# Nanobody design against a STAS domain-containing protein

The target is a STAS domain-containing protein from Rhodospirillales: MKYQVSEKGNTATARISGQMTFSDRGEVSGLALALTRGNLPEIVVDLSAVEYIDSAGLGVLLILREAAQEKGRTITLTGMTGSVKEVLDLACFDTLFTFKS

The starting nanobody, numbered sequentially along its chain, is: EVQLVESGGGLVQPGGSLRLSCAASGRTDGILRAGWFRQAPGKGRELVASIDVDTGSTYYPDSVEGRFTISRDNAKRMVYLQMNSLRAEDTAVYYCAAIVVLRGGGLRAYWGQGTQVTVSS

A model of the two together, with the target as the first chain:
């Protein structure tokens, strides 16, 4: 899974690209740490460059949500389009995350 | 490949009931979750019901809670939407959709063609 984490203002943002999946838990734990170590109140996951998602990729989002909740931070999904948006909508992820265009 | 075909749409009076059917064909053993969406003129498409294929667990938004019921018949490869106490604001094209696991492990949504539901006196 390819990602870049940036911080601006009150927001830590992960931009994920290509295939949203993982091969081990260390990869996901590293992303969760990178998003949360700056003590910023807002976490954004930018899915605009994601072309493919599998069941492990949905699991990544759930793990990130849990990490954000443990630290009392908000988490927002943004930029999802096409097939990825359709999968997330049908999986009811808008009940678990805030969605922004 | 999965194909979904809706039926059962039509014209109904306010307070009436309608049952939509969705027939699934093709590689249906990979379906994880099925649901119904609707799109009214000038509005975005919204989820109105979904069901986990294995557990039977359902979800409904507040706008239809208590009025709509989703169900599945696994033997017939059918998904149903029972719509009761219909209102004018329920007028829309209704789409059946499913999340399917592809051979590569990826997830993909498949959609039916849509069926019109019109609630009018």
């Amino acid at each position: 899974m390819k990602y870049q984490v940036s911080e601006k203002g009150n927001t830590a943002t992960a931009r994920i690209s290509g295939q949203m999946t993982f091969s081990d838990r260390g990869e996901v734990s590293g992303l969760a740490l990178a998003l949360t170590r700056g003590n910023l109140p807002e976490i954004v996951v930018d899915l605009s460059a994601v072309e493919y998602i599998d069941s492990a990729g949905l699991g990544v989002l759930l793990i990130l949500r849990e990490a954000a909740q443990e630290k009392g931070r908000t988490i927002t999904l943004t930029g999802m389009t096409g097939s990825v948006k359709e999968v997330l909508d049908l999986a009811c992820f808008d009940t678990l995350f805030t969605f922004k265009s | 490949e999965v194909q979904l075909v809706e039926s059962g749409g039509g014209l109904v009076q306010p307070g009436g009931s309608l049952r939509l059917s969705c027939a699934a064909s093709g590689r249906t053993d990979g379906i994880l979750r099925a649901g119904w969406f609707r799109q009214a003129p000038g509005k975005g498409r919204e989820l109105v019901a979904s069901i986990d294929v294995d557990t039977g667990s359902t979800y409904y938004p507040d706008s239809v809670e208590g009025r709509f019921t989703i169900s599945r018949d696994n033997a017939k490869r059918m998904v149903y939407l029972q719509m009761n106490s219909l209102r004018a604001e329920d007028t829309a094209v209704y789409y059946c959709a499913a999340i399917v696991v592809l051979r590569g492990g990826g997830l993909r949504a498949y959609w039916g063609q849509g069926t019109q539901v019109t609630v009018s006196s």

All structures and outcomes here are computed rather than measured, and real binding may differ.

Mutant 1. Changing the nanobody's alanine 97 to glycine and isoleucine 99 to glutamine, both in CDR3, is predicted to be strongly deleterious. In the starting design, Ile99 rests against the target's Val87, Leu90 and Ala91, while Ala97 grazes Leu90. The mutant has no reliable binding pose. A polar amide probably suits this hydrophobic helical patch poorly, although the glycine could also contribute.

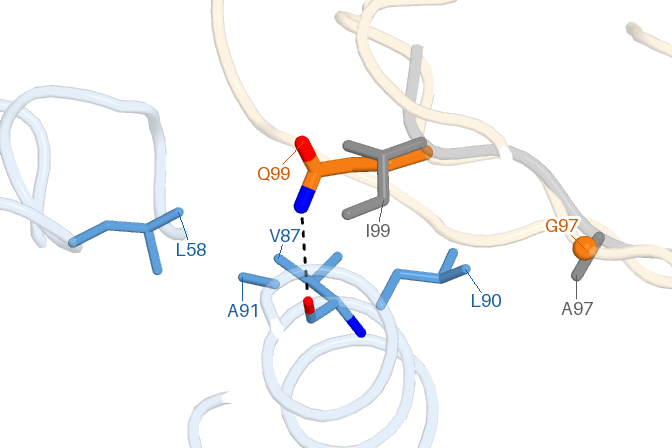
Isoleucine 99 to glutamine and alanine 97 to glycine, with old side chains gray, new ones orange, and target Leu58, Val87, Leu90 and Ala91 blue. Here and below, any dashes link polar atoms that lie close in one sampled model; the text follows the consensus of the predictions, so the two can differ.

Mutant 2. Arginine 33 to proline, in CDR1, is computed to be highly unfavorable. The arginine only brushes target Leu90, Ala91 and Cys92, yet the mutant cannot be placed with confidence. Proline restricts the backbone and lacks an amide hydrogen, so it may distort this part of the nanobody.

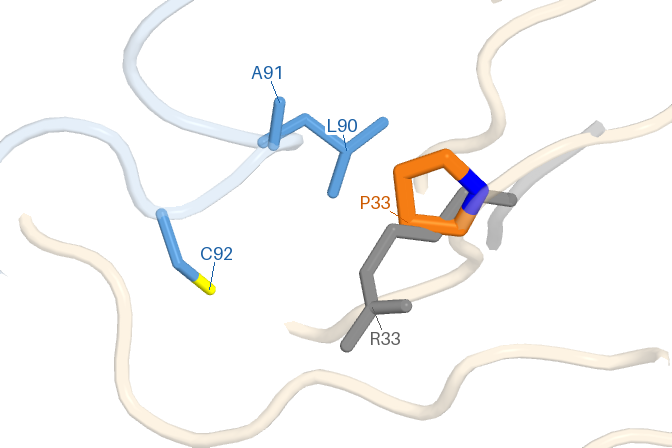
Arginine 33 to proline beside target Leu90, Ala91 and Cys92.

Mutant 3. Two CDR3 substitutions, glycine 104 to tryptophan and alanine 109 to isoleucine, are together predicted to be very deleterious. Beforehand, the Gly104 backbone hydrogen-bonds to target Tyr52, and Ala109 lies against target Glu86. Afterward, no dependable complex emerges. Both substitutions add bulk, and either could be responsible.

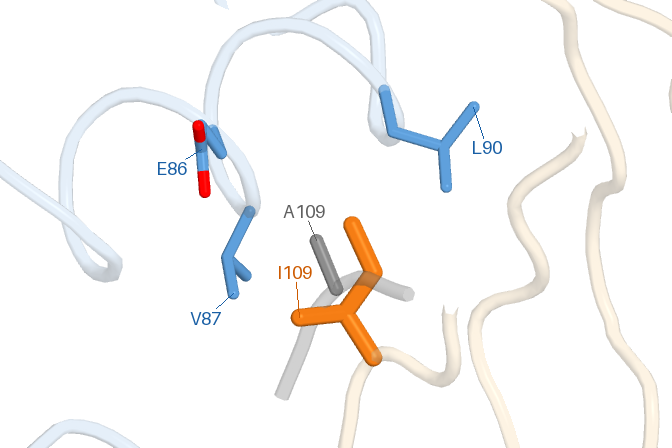
Alanine 109 to isoleucine near target Glu86, Val87 and Leu90.

Mutant 4. Glycine 30 to alanine, in CDR1, is computed to be favorable, and this mutant becomes the working design. Neither residue makes steady contact with the target, and elsewhere the hydrogen bond from Gly104 to target Tyr52 disappears. The contacts therefore do not explain the gain, though alanine might help by making the loop less flexible.

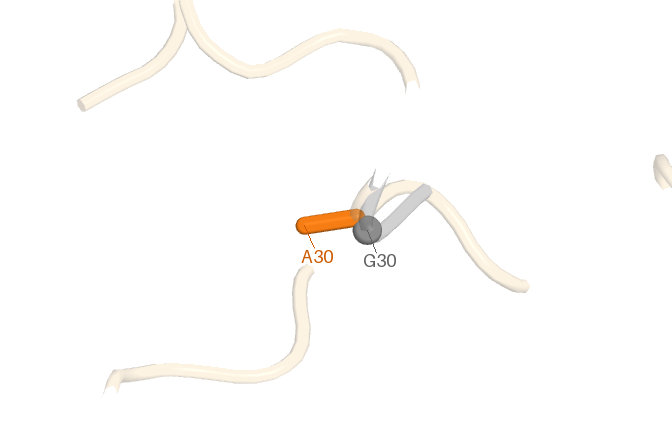
Glycine 30 to alanine, with no target residue near enough to draw.

Mutant 5. Combining glycine 105 to phenylalanine with leucine 107 to tyrosine in CDR3 is predicted to be severely deleterious. Gly105 skims target Asp54 and Ser55. Leu107 forms a main-chain hydrogen bond with target Ile53 and nestles against Asp54, Leu58 and Val87. The mutant's placement is uncertain, perhaps because one or both aromatic rings cannot be accommodated.

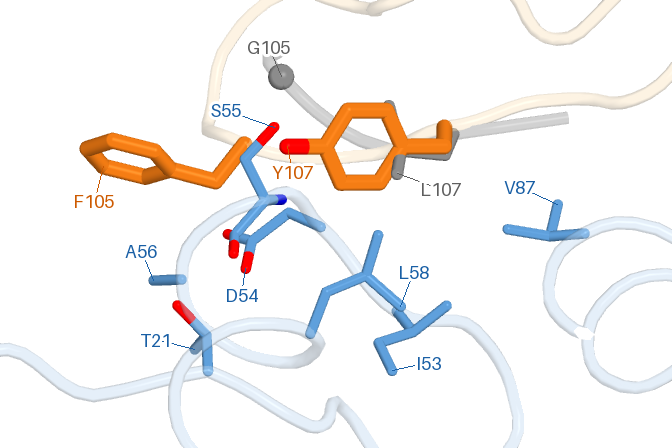
Leucine 107 to tyrosine and glycine 105 to phenylalanine, overlaid on the earlier pose near target Ile53, Asp54, Ser55, Leu58 and Val87.

Mutant 6. Alanine 109 to valine, in CDR3, is predicted to be beneficial and joins the working design. Alanine meets only target Glu86, whereas valine also reaches Val87 and Leu90. Its added methyl groups appear to fill space along the helix, covering more of the hydrophobic patch that the nanobody's Ile99 also uses.

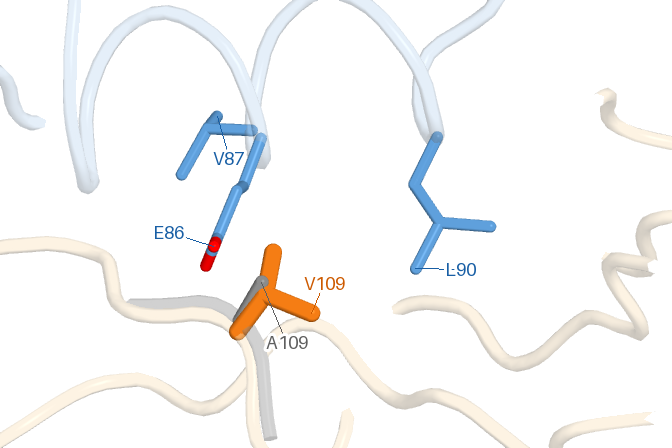
Alanine 109 to valine beside target Glu86, Val87 and Leu90.

Mutant 7. Serine 50 to threonine in CDR2, paired with glycine 105 to alanine in CDR3, is computed to be very unfavorable. Ser50 lightly touches target Leu90 and Cys92, and Gly105 just reaches target Asp54. Each position gains only a methyl group, yet no trustworthy pose remains. This pair alone cannot show which position is sensitive.

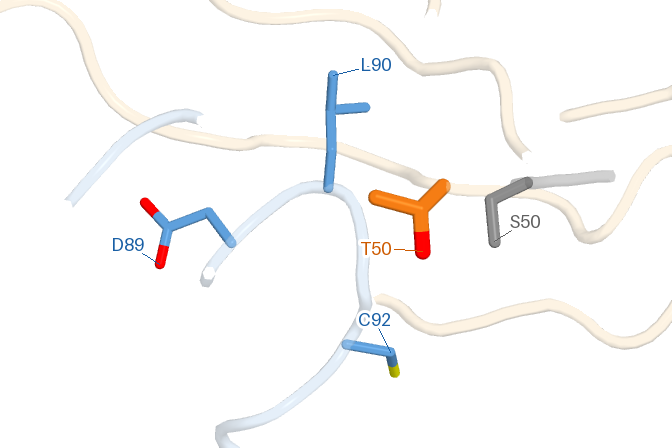
Serine 50 to threonine near target Asp89, Leu90 and Cys92.

Mutant 8. On its own, glycine 105 to glutamate is predicted to be strongly deleterious. The glycine's marginal contact with target Asp54 gives way to an uncertain complex. Repulsion between acidic side chains is possible, but so is a need for glycine itself, which adopts backbone angles that strain other residues.

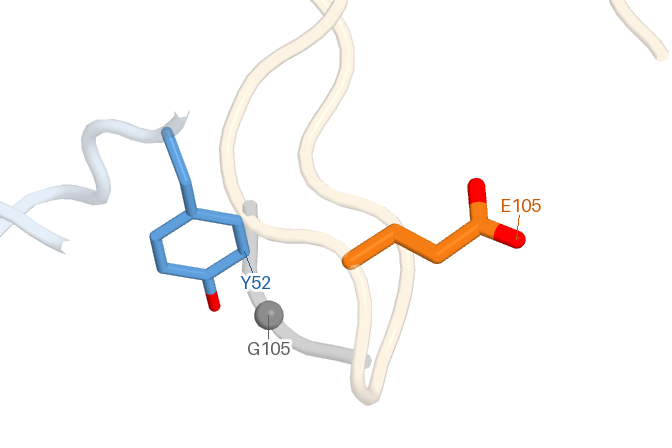
Glycine 105 to glutamate, superimposed on the earlier pose, with target Tyr52.

Mutant 9. Tyrosine 59 to threonine in CDR2 and glycine 104 to asparagine in CDR3 are jointly computed to be favorable, and both enter the working design. Thr59 keeps the tyrosine's contact with target Cys92 but gives up Thr95, while Asn104 gains a faint contact with target Tyr52. Elsewhere, Ser50 gains a hydrogen bond to the backbone of target Leu90, and Ile99 renews its packing against target Val87. The nanobody may sit more snugly on the helix, but neither substitution can be credited alone.

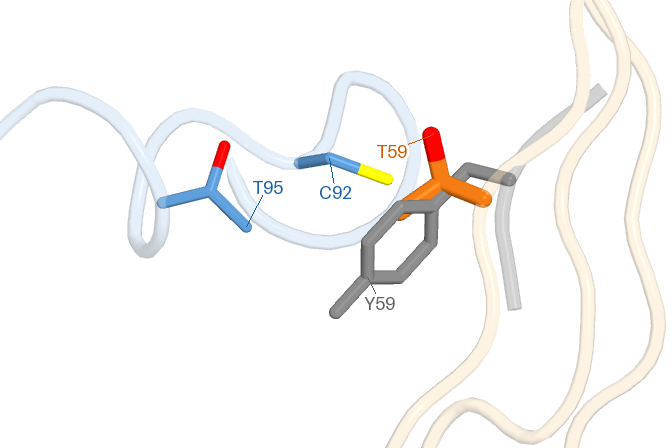
Tyrosine 59 to threonine beside target Cys92 and Thr95.

Mutant 10. Glycine 105 to alanine, now tested by itself, is computed to be highly unfavorable. Alanine grazes target Asp54 just as glycine does, so the contacts offer no explanation. Since small, neutral alanine and charged glutamate both fare badly, a backbone requirement for glycine is more plausible than repulsion alone. This substitution might also account for much of the loss in mutant 7.

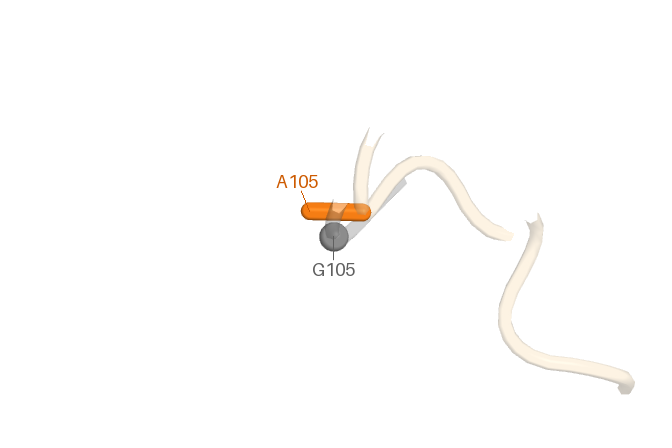
Glycine 105 to alanine, with no target residue within drawing range.

Mutant 11. Reverting valine 109 to alanine is predicted to be deleterious. The shorter side chain stays against target Glu86 but loses Val87 and Leu90. This mirrors mutant 6 and supports the inference that valine's extra hydrophobic contact matters, so the working design retains it.

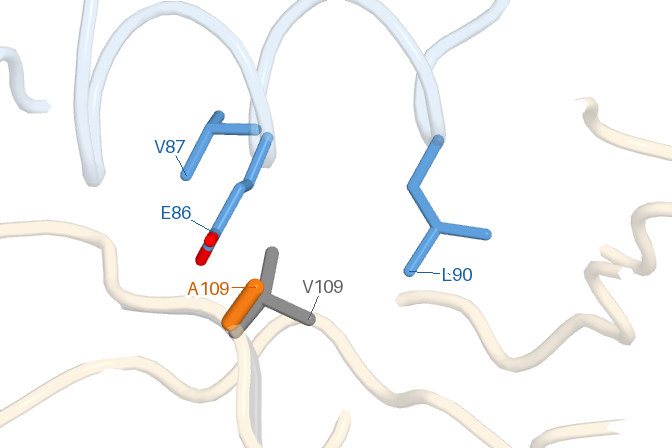
Valine 109 to alanine beside target Glu86, Val87 and Leu90.

Mutant 12. In CDR3, asparagine 104 to tyrosine plus leucine 107 to histidine is computed to be strongly unfavorable. Asn104 sits at the edge of target Tyr52, while Leu107 engages target Ile53, Asp54, Leu58 and Val87. No convincing pose is found for the mutant. Polar histidine may be a poor partner for the hydrophobic residues there, although the tyrosine's effect cannot be separated.

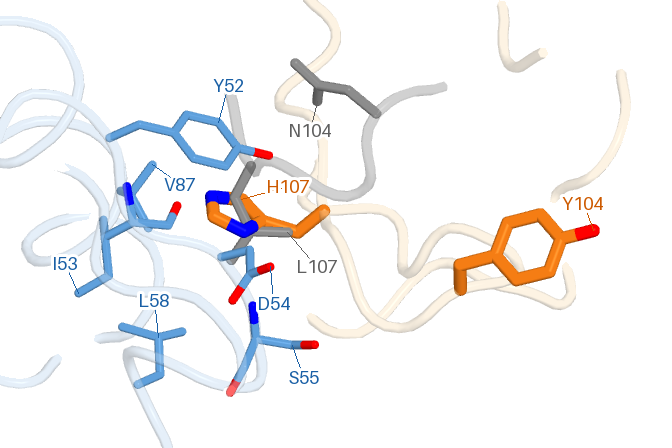
Leucine 107 to histidine and asparagine 104 to tyrosine near target Tyr52, Ile53, Asp54, Leu58 and Val87.

Mutant 13. Alanine 97 to phenylalanine, at the base of CDR3, is predicted to be severely deleterious. Alanine makes only glancing contact with target Leu90, and with phenylalanine the complex is poorly defined. A light contact need not mean spare room: the ring may collide with the helix or with neighboring nanobody residues.

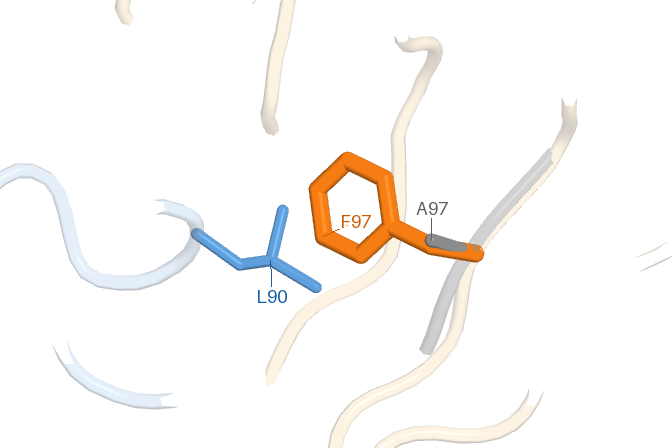
Alanine 97 to phenylalanine, laid over the earlier pose, with target Leu90.

Mutant 14. Isoleucine 99 to threonine and glycine 106 to arginine, both in CDR3, are together predicted to be about neutral, leaving the working design unchanged. Where Ile99 covers target Val87, Leu90 and Ala91, threonine merely brushes Leu90. Meanwhile, Arg106 leans on target Tyr52, replacing glycine's faint contacts with Tyr52, Ile53 and Asp54. A gain at the target's loop may offset a loss at its helix, but neither substitution is tested alone.

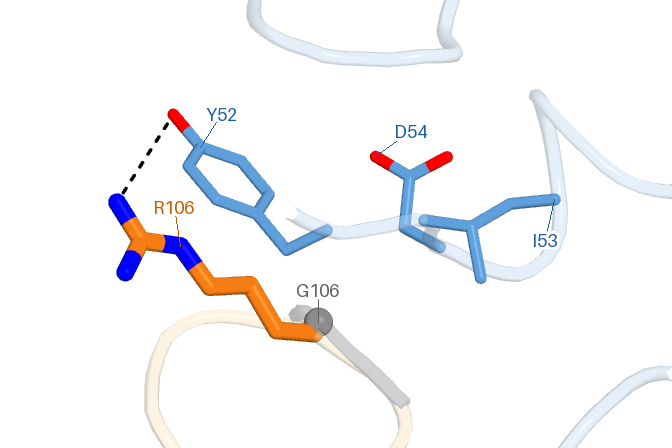
Glycine 106 to arginine near target Tyr52, Ile53 and Asp54.

Mutant 15. The CDR1 pair leucine 32 to glutamine and glycine 35 to tyrosine is computed to be very unfavorable. Leu32 and Gly35 make slight contact with target Ser55 and Leu90, respectively, and the mutant cannot be positioned reliably. Tyrosine could crowd the helix, or glutamine could unsettle the nanobody's own hydrophobic packing.

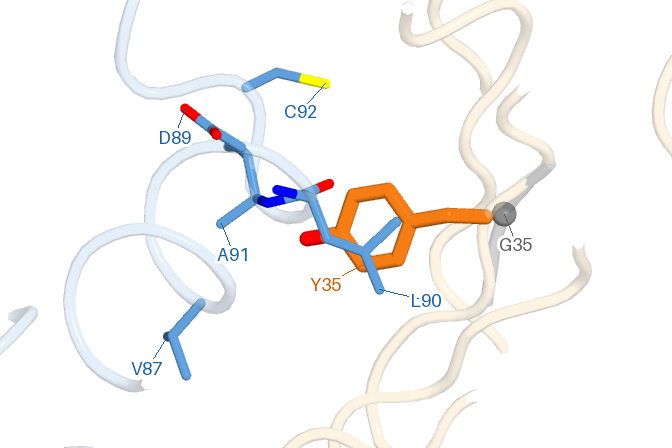
Glycine 35 to tyrosine, overlaid on the earlier pose near target Val87, Asp89, Leu90, Ala91 and Cys92.

Mutant 16. Shortening leucine 107 to valine is predicted to be strongly deleterious. Leucine pairs its backbone with target Ile53 and fits against Asp54, Leu58 and Val87, whereas valine yields no credible pose. Hydrophobicity alone seems insufficient here. Valine branches closer to the backbone and may fail to reach the same surface.

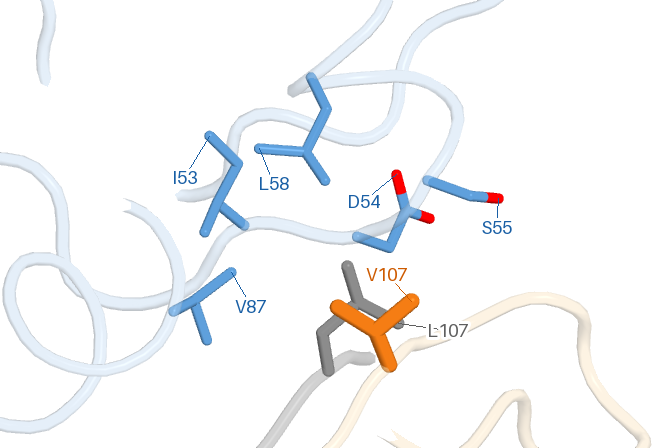
Leucine 107 to valine among target Ile53, Asp54, Ser55, Leu58 and Val87.

The best design overall is mutant 9, which carries glycine 30 to alanine, tyrosine 59 to threonine, glycine 104 to asparagine and alanine 109 to valine. It is computed to be far more favorable than the starting nanobody, and its interface is predicted with confidence.

Its sequence is: EVQLVESGGGLVQPGGSLRLSCAASGRTDAILRAGWFRQAPGKGRELVASIDVDTGSTTYPDSVEGRFTISRDNAKRMVYLQMNSLRAEDTAVYYCAAIVVLRNGGLRVYWGQGTQVTVSS

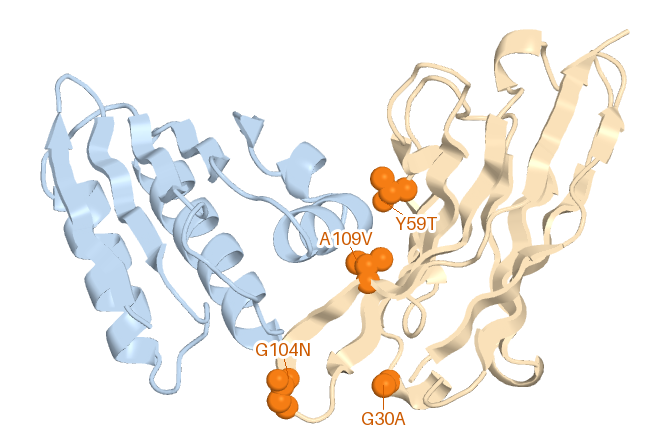
The final complex, with the target pale blue, the nanobody pale orange, and side chains that differ from the start as orange spheres.

The predictions favor a binder that covers the target helix around Leu90 with hydrophobic side chains. Nanobody Ile99 and Val109 both meet Val87 and Leu90, with valine preferred over alanine at 109, and framework Phe37 lies against Asp89 and Leu90. Polar groups complete this face: nanobody Arg33 and Ser50 hydrogen-bond to the Leu90 backbone, Trp111 hydrogen-bonds to target Glu86, and Thr59 rests on target Cys92.

At the target's loop, the predictions favor leucine at nanobody position 107, bonded through its backbone to Ile53 and reaching Leu58 and Val87, together with glycine at 105. Away from the interface, they prefer alanine to glycine at 30. They argue against proline at 33, phenylalanine at 97, valine at 107 and adding a side chain at 105. Aromatic residues at 35, 104 and 107 and glutamine at 99 also look risky, though that evidence comes only from paired substitutions.